# Interface edits in a nanobody against an MTTase N-terminal domain

The target is the MTTase N-terminal domain of tRNA-2-methylthio-N(6)-dimethylallyladenosine synthase from Syntrophomonas wolfei subsp. wolfei.

Target sequence: LKYRILTYGCQMNVRDSETIAGLLEGSGFNQAEDLSEADLIVFNTCSVRHSAENKVYGKLGEIASLKKKRPELLIAFGGCMAQLPEVRQKLKKRGVDVVFGTHNIHELPYLIARAKE

Starting nanobody, numbered sequentially along the chain: QVQLQESGGGLVQPGGSLRLSCAASGFTIINYMMSWVRQAPGEGREWVSSILRGTDITYYDDSVKGRFTIARDNVKNTLYLLMDSLKSDDTAVYYCTTTMIDVRRKTISLVWGQGTQVTVSS

Modelled complex:
Amino acid sequence: LKYRILTYGCQMNVRDSETIAGLLEGSGFNQAEDLSEADLIVFNTCSVRHSAENKVYGKLGEIASLKKKRPELLIAFGGCMAQLPEVRQKLKKRGVDVVFGTHNIHELPYLIARAKE
Amino acid sequence: QVQLQESGGGLVQPGGSLRLSCAASGFTIINYMMSWVRQAPGEGREWVSSILRGTDITYYDDSVKGRFTIARDNVKNTLYLLMDSLKSDDTAVYYCTTTMIDVRRKTISLVWGQGTQVTVSS
Repeated sequence: LKYRILTYGCQMNVRDSETIAGLLEGSGFNQAEDLSEADLIVFNTCSVRHSAENKVYGKLGEIASLKKKRPELLIAFGGCMAQLPEVRQKLKKRGVDVVFGTHNIHELPYLIARAKE
Repeated sequence: QVQLQESGGGLVQPGGSLRLSCAASGFTIINYMMSWVRQAPGEGREWVSSILRGTDITYYDDSVKGRFTIARDNVKNTLYLLMDSLKSDDTAVYYCTTTMIDVRRKTISLVWGQGTQVTVSS
């Protein structure tokens, strides 16, 4: 199975994305060359900014529509943006299969496997 | 046939220690991420710890960090969870589990052991 991480925000999110990549590879995933090859797409977001949120939701809408053609595609969404309760409800409605926060990044491979059960 | 068998649970007083074992057959544990998950009565399953495939890199839930140690013996093909400073909140059935990926079918599944009971009570 192949993965792709979409990183939004500051330099600290780049570090979290490296951690996520190591976790996924340590659980048996390999990096995809592009989104069309990915079986798992992970959004890693920084909290906050107004217009940055619109870009994230726009991209999520694009990726979620791919699930109609690729029902096995998994979408995980995390980072600081995912910690807000009102955001979590919106993500569920927009086709996100797994939501994780900054405190439970290390659970991500387990959460992905549970979502497929 | 892939199987996981846990053992080593029991009744222990608060502050005590236990070592859980998970014997694996049908696959080589170094090649897979291995995890411990626990379930208290009436609760959902709670991830406890993982060790990554091919490395000694380990992760722990915050509630057990500093008290629990996950370890792997590749010769015996056995996963361990060393539990120190046990608290009543650690009372649960403990399962070892691993993720199996079927590349041809593009499926992910969890393989579970039967579990071993840990009870921390005075």

Every structure and outcome here reflects a computed view of the interface, not a laboratory measurement.

## 1. L52E

For the L52E variant, predicted affinity falls sharply relative to the starting design, which serves as the reference. The binder's L52, in CDR2, rests against G26 in a target helix, whereas the glutamate version has no reliable docked position. Glycine offers no side chain to pair with a charge, so the likely cost is stripping water from a carboxylate with nothing in return.

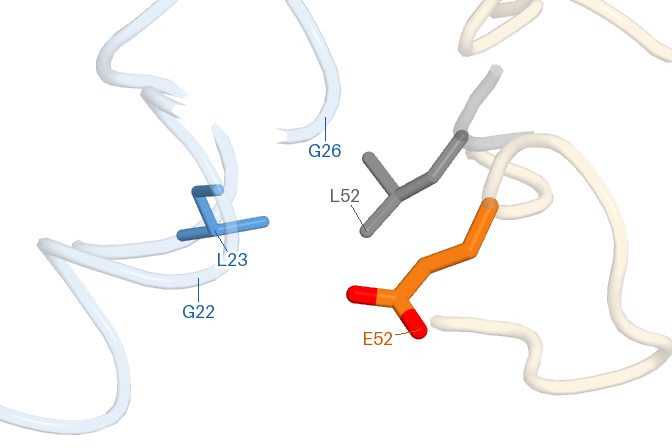
L52E is shown near target G22, L23 and G26, with the old side chain gray, the new one orange and target residues blue. Dashes in these pictures mark polar contacts in a single prediction; the discussion ignores those that don't recur across predictions.

## 2. R104A

For the R104A variant, predicted binding stays about the same. This CDR3 position makes no lasting contact with the target as either arginine or alanine, which probably explains why the long, charged side chain is dispensable. The edit is not carried forward.

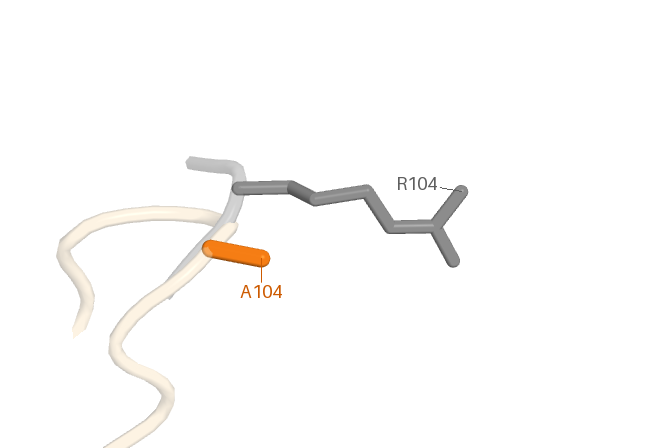
R104A is shown with no target residue near enough to draw.

## 3. L52R + I108D

Introduce L52R + I108D and what you get is a large decline in predicted binding. In the reference, binder L52 touches target G26, while I108 in CDR3 nestles among target L1, F29, A113 and K116. The variant cannot be placed with confidence. An aspartate in that largely nonpolar patch is a plausible cause, but the bulky arginine may also contribute.

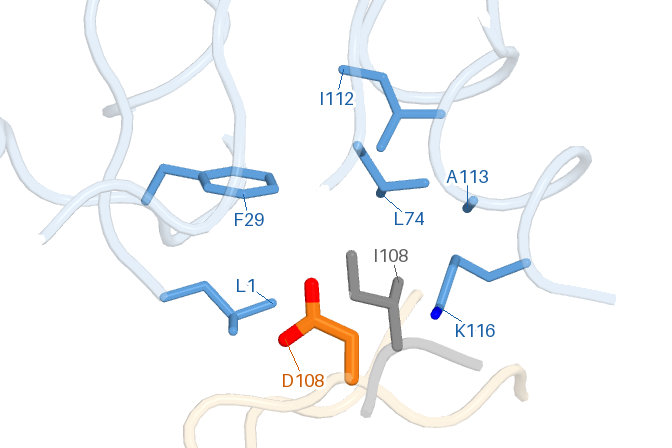
I108D is overlaid on the reference pose, among target L1, F29, L74, I112, A113 and K116.

## 4. L52I + K106F

Next is L52I + K106F, and the result is predicted to be a far looser binder than the reference. The binder's K106, in CDR3, lies against target L1 and forms a salt bridge with target D39. Phenylalanine cannot make that charge pair, and isoleucine at 52 brings a differently branched shape to target G26. No dependable pose emerges, so either edit could be responsible.

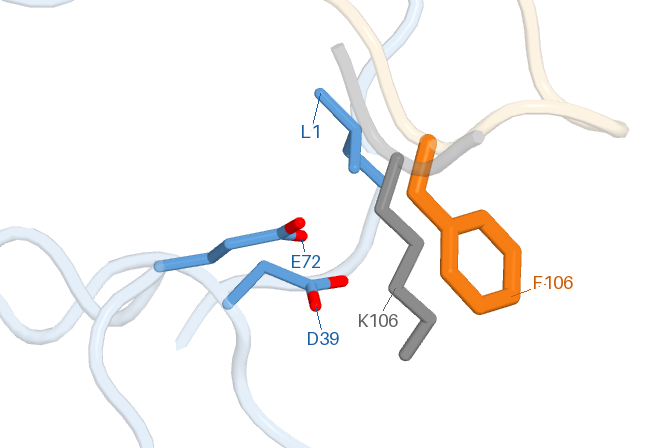
K106F is shown with target L1, D39 and E72.

## 5. K106H + L110H

The K106H + L110H variant is modelled as a much weaker binder than the reference. Its placement is uncertain, leaving only the old contacts to reason from. Histidine is shorter than lysine and mostly neutral, so it is probably a poor partner for target D39. It also brings polar atoms to CDR3 position 110, where leucine lies along target A113, R114 and E117.

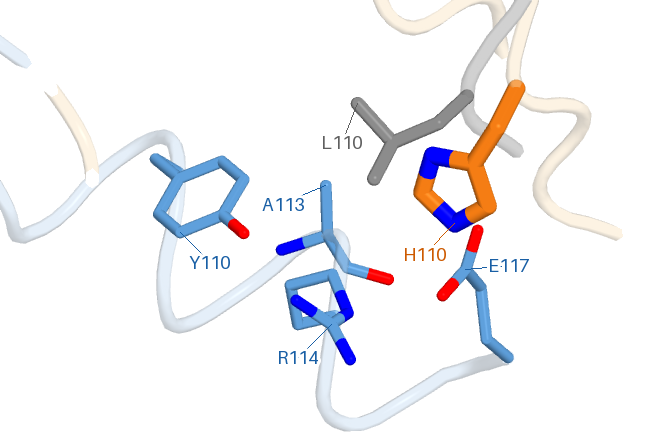
L110H is overlaid on the reference pose, beside target Y110, A113, R114 and E117.

## 6. L110Q

For the L110Q variant, computed affinity drops far below that of the reference. This edit alone leaves the binder without a convincing pose. Although target R114 and E117 are charged, their carbon stems and neighbouring A113 can form a nonpolar surface, which appears to suit leucine much better than an amide.

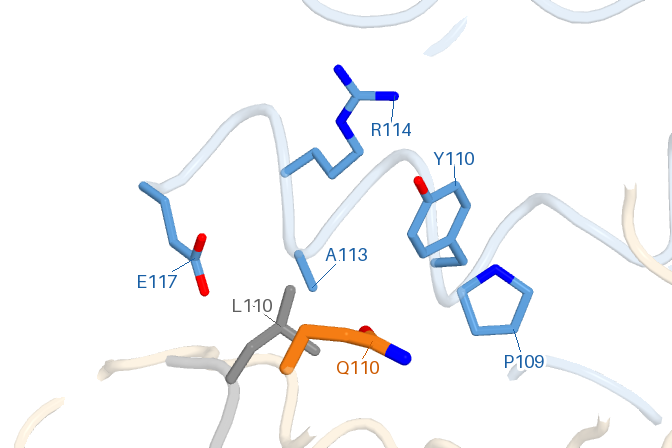
L110Q is shown with target P109, Y110, A113, R114 and E117.

## 7. T99I

For the T99I variant, binding is predicted to improve. Threonine at this CDR3 position touches only target A113, while isoleucine keeps that contact and also reaches target P109. Trading a hydroxyl for more hydrocarbon plausibly fills the space against these nonpolar helix residues. This variant becomes the reference.

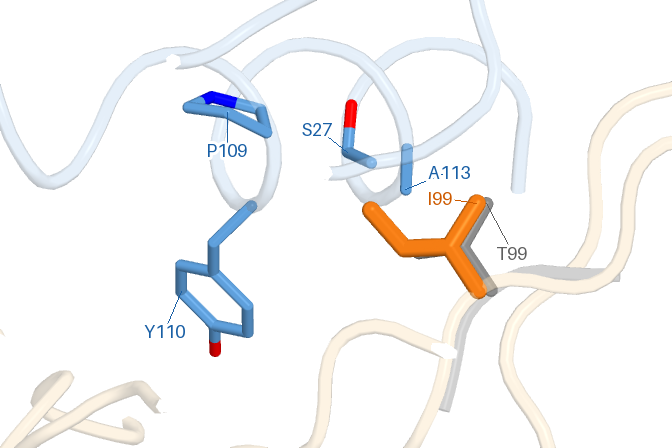
T99I is shown with target S27, P109, Y110 and A113.

## 8. T107I

Introduce T107I and you get essentially no shift in predicted binding. The binder's T107, in CDR3, only grazes target L1, and isoleucine makes no consistent contact. Extra hydrophobicity seems to earn nothing without a surface to cover, and the reference keeps its threonine.

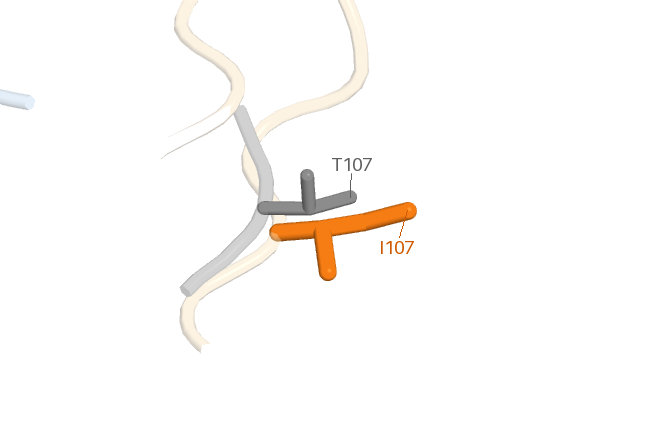
T107I is shown with no target residue within drawing range.

## 9. R53N

With R53N under evaluation, the expected result is a looser binder than the reference. R53, in CDR2, hydrogen-bonds to the backbone of target E25 and also pairs backbone to backbone with target G26. Asparagine preserves the pairing but trades the E25 bond for another to G26. Arginine's longer reach may be what matters, and it stays.

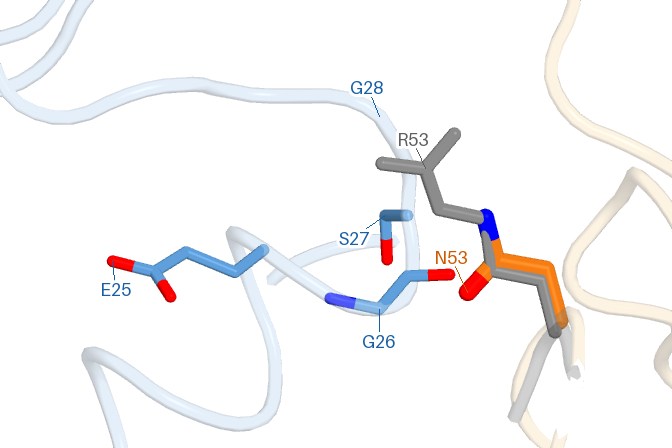
R53N is shown with target E25, G26, S27 and G28.

## 10. V103I + L110N

The V103I + L110N variant is predicted to bind far more weakly than the reference. Binder L110 sits against target Y110, A113, R114 and E117, all of which asparagine merely brushes. Target Y110 also exchanges the binder's framework residues V37 and W47 for M33 and S35. Since CDR3 position 103 loses only a faint touch on target L1, L110N is the likelier culprit, in line with L110Q.

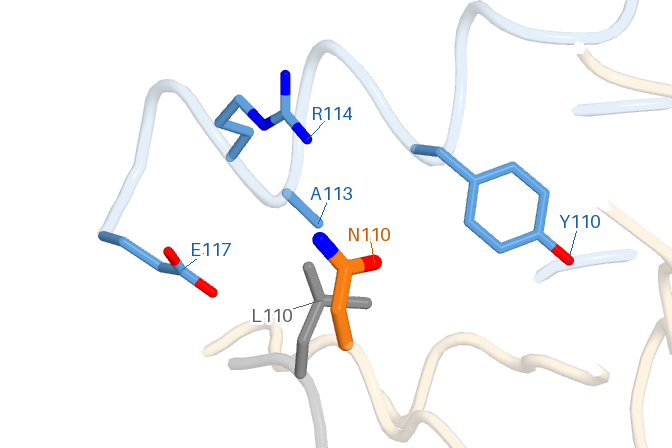
L110N is shown with target Y110, A113, R114 and E117.

## 11. R53H + V103I

For the R53H + V103I variant, predicted affinity falls relative to the reference. Histidine still bonds to the backbone of target E25, but the backbone pairing with target G26 disappears. Binder I103 again has no stable contact. Alongside R53N, this suggests that arginine is useful because it supports both interactions together, though V103I may share the blame.

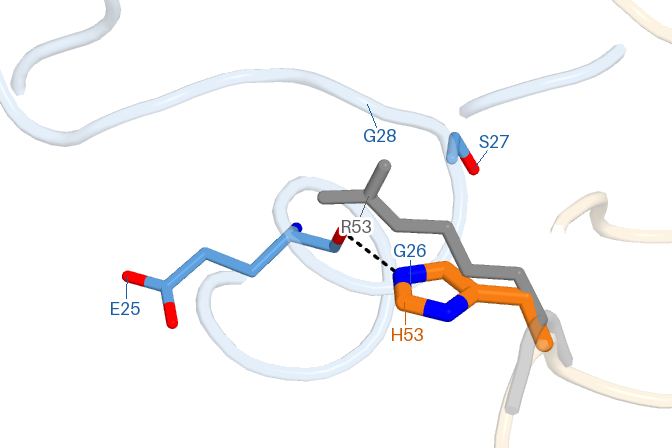
R53H is shown with target E25, G26, S27 and G28.

## 12. M33Y + I99W

For the M33Y + I99W variant, modelled binding deteriorates badly. Tyrosine in CDR1 keeps methionine's contacts with target S27 and P109. Tryptophan retains target P109 and A113, adds S27, F29 and I112, and bonds to the S27 backbone.

Meanwhile, binder I101 loses target F29, and binder W112 loses target Y110. The larger rings may crowd their neighbours, although the contacts alone do not explain so large a drop.

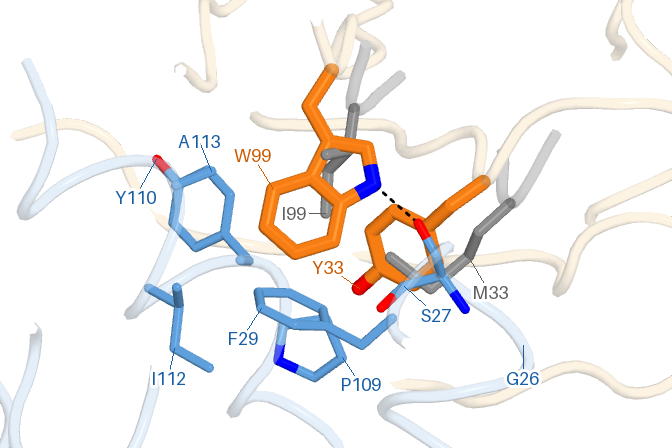
M33Y + I99W is shown with target G26, S27, F29, P109, Y110, I112 and A113.

## 13. Y59W + I101D

Introduce Y59W + I101D and predicted binding declines steeply. Tryptophan in CDR2 covers target L23 and H106, as tyrosine does. In CDR3, however, I101 fits against target L1, G28 and F29, while aspartate hardly reaches the first two and loses F29.

The binder's M33 also parts from target S27, and target G26 loses its contact with binder L52 and its backbone pairing with binder R53. A poorly accommodated charge at 101 is the more likely cause, but it is not tested alone.

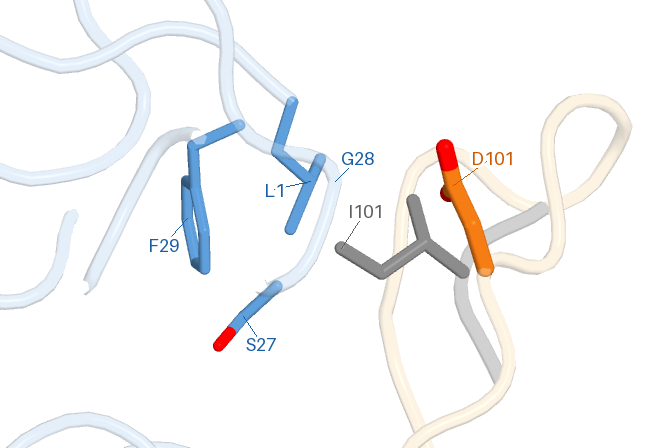
I101D is shown with target L1, S27, G28 and F29.

## 14. L52S + V103S

Here the edits are L52S + V103S, and the result is predicted to be a tighter binder than the reference. S52 only skims target G26, while S103 turns valine's glancing contact into a hydrogen bond with the backbone of target L1. Binder M33 now reaches target G26, and binder R53 reaches target G28.

A small, neutral residue at 52 may let its neighbours settle closer, the new bond may help, or both. The two edits enter the reference together.

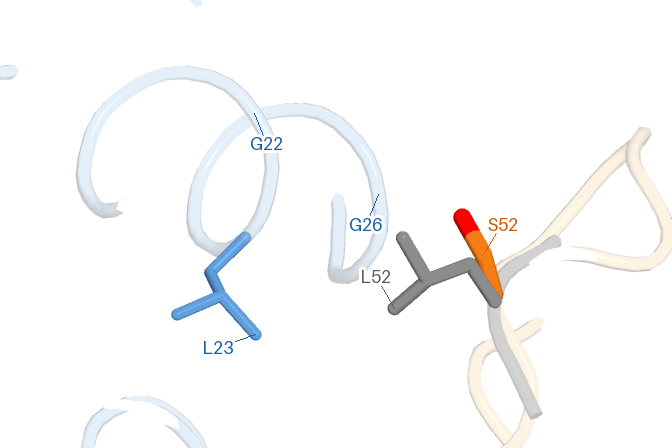
L52S is shown with target G22, L23 and G26.

## 15. M34S + I101Q

The M34S + I101Q variant is computed to be a stronger binder than the reference. Glutamine keeps isoleucine's contacts with target L1, G28 and F29 and adds hydrogen bonds to the backbones of target L1 and S27. Binder S52 also settles onto target G26.

Glutamine is neutral and longer than aspartate, which may let it both pack and donate bonds. Position 34, in CDR1, has no persistent target contact before or after, though an indirect effect is possible. Both edits are carried forward.

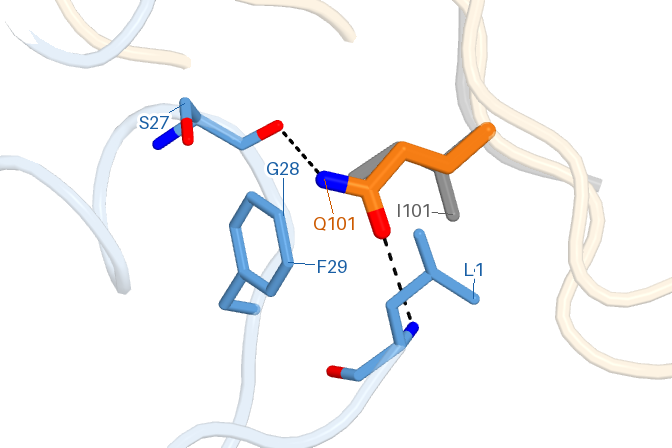
I101Q is shown with target L1, S27, G28 and F29.

## 16. I99L + L110Y

For the I99L + L110Y variant, expected affinity falls far below that of the reference. Leucine at 99 only grazes target P109 and A113, where isoleucine fits closely. The binder's new tyrosine bonds to the backbone of the target's own Y110 but gives up target E117, which also loses its hydrogen bond to binder W112. Shape seems to matter at one or both positions, and neither edit is kept.

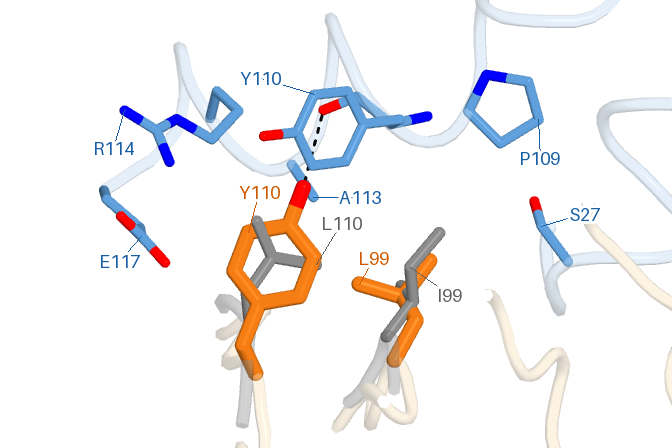
I99L + L110Y is shown with target S27, P109, Y110, A113, R114 and E117.

## The best design and what the target favors

The best design is variant 15, carrying M34S + L52S + T99I + I101Q + V103S. It is predicted to bind far better than the start, with a confidently modelled interface.

Final sequence: QVQLQESGGGLVQPGGSLRLSCAASGFTIINYMSSWVRQAPGEGREWVSSISRGTDITYYDDSVKGRFTIARDNVKNTLYLLMDSLKSDDTAVYYCTTIMQDSRRKTISLVWGQGTQVTVSS

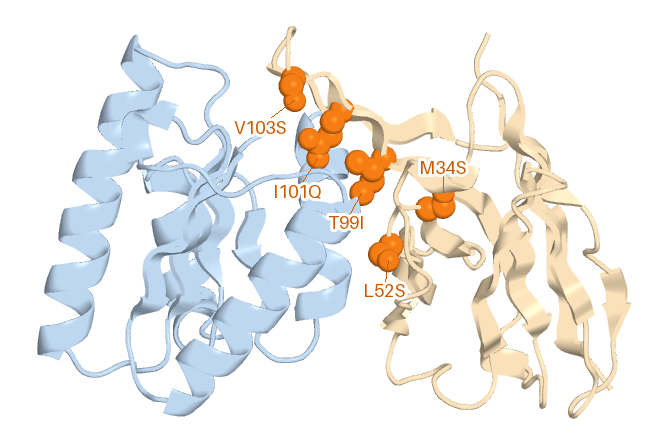
The whole final complex is shown with the target pale blue, the binder pale orange and side chains that differ from the start as orange spheres.

The predictions favor aliphatic CDR3 side chains against the target helix around A113: isoleucine at 99 and leucine at 110, with isoleucine at 108 supported less directly. The binder's framework residues V37, W47 and W112 surround target Y110.

Near the target's L1 and its stretch from E25 to F29, the predictions favor hydrogen bonds to backbone, supplied by binder R53 and Q101, with binder K106 pairing with target D39. Serines at binder positions 52 and 103 are favored as a pair, although the S103 bond is not among the final design's contacts.

The things to avoid in the binder are glutamate at 52, polar replacements at 110 and shorter residues at 53. Paired edits also caution against aspartate at 101 or 108, losing the lysine at 106, and large rings at 33, 99 or 110. The edits tried at 104 and 107, which hardly engage the target, make little predicted difference.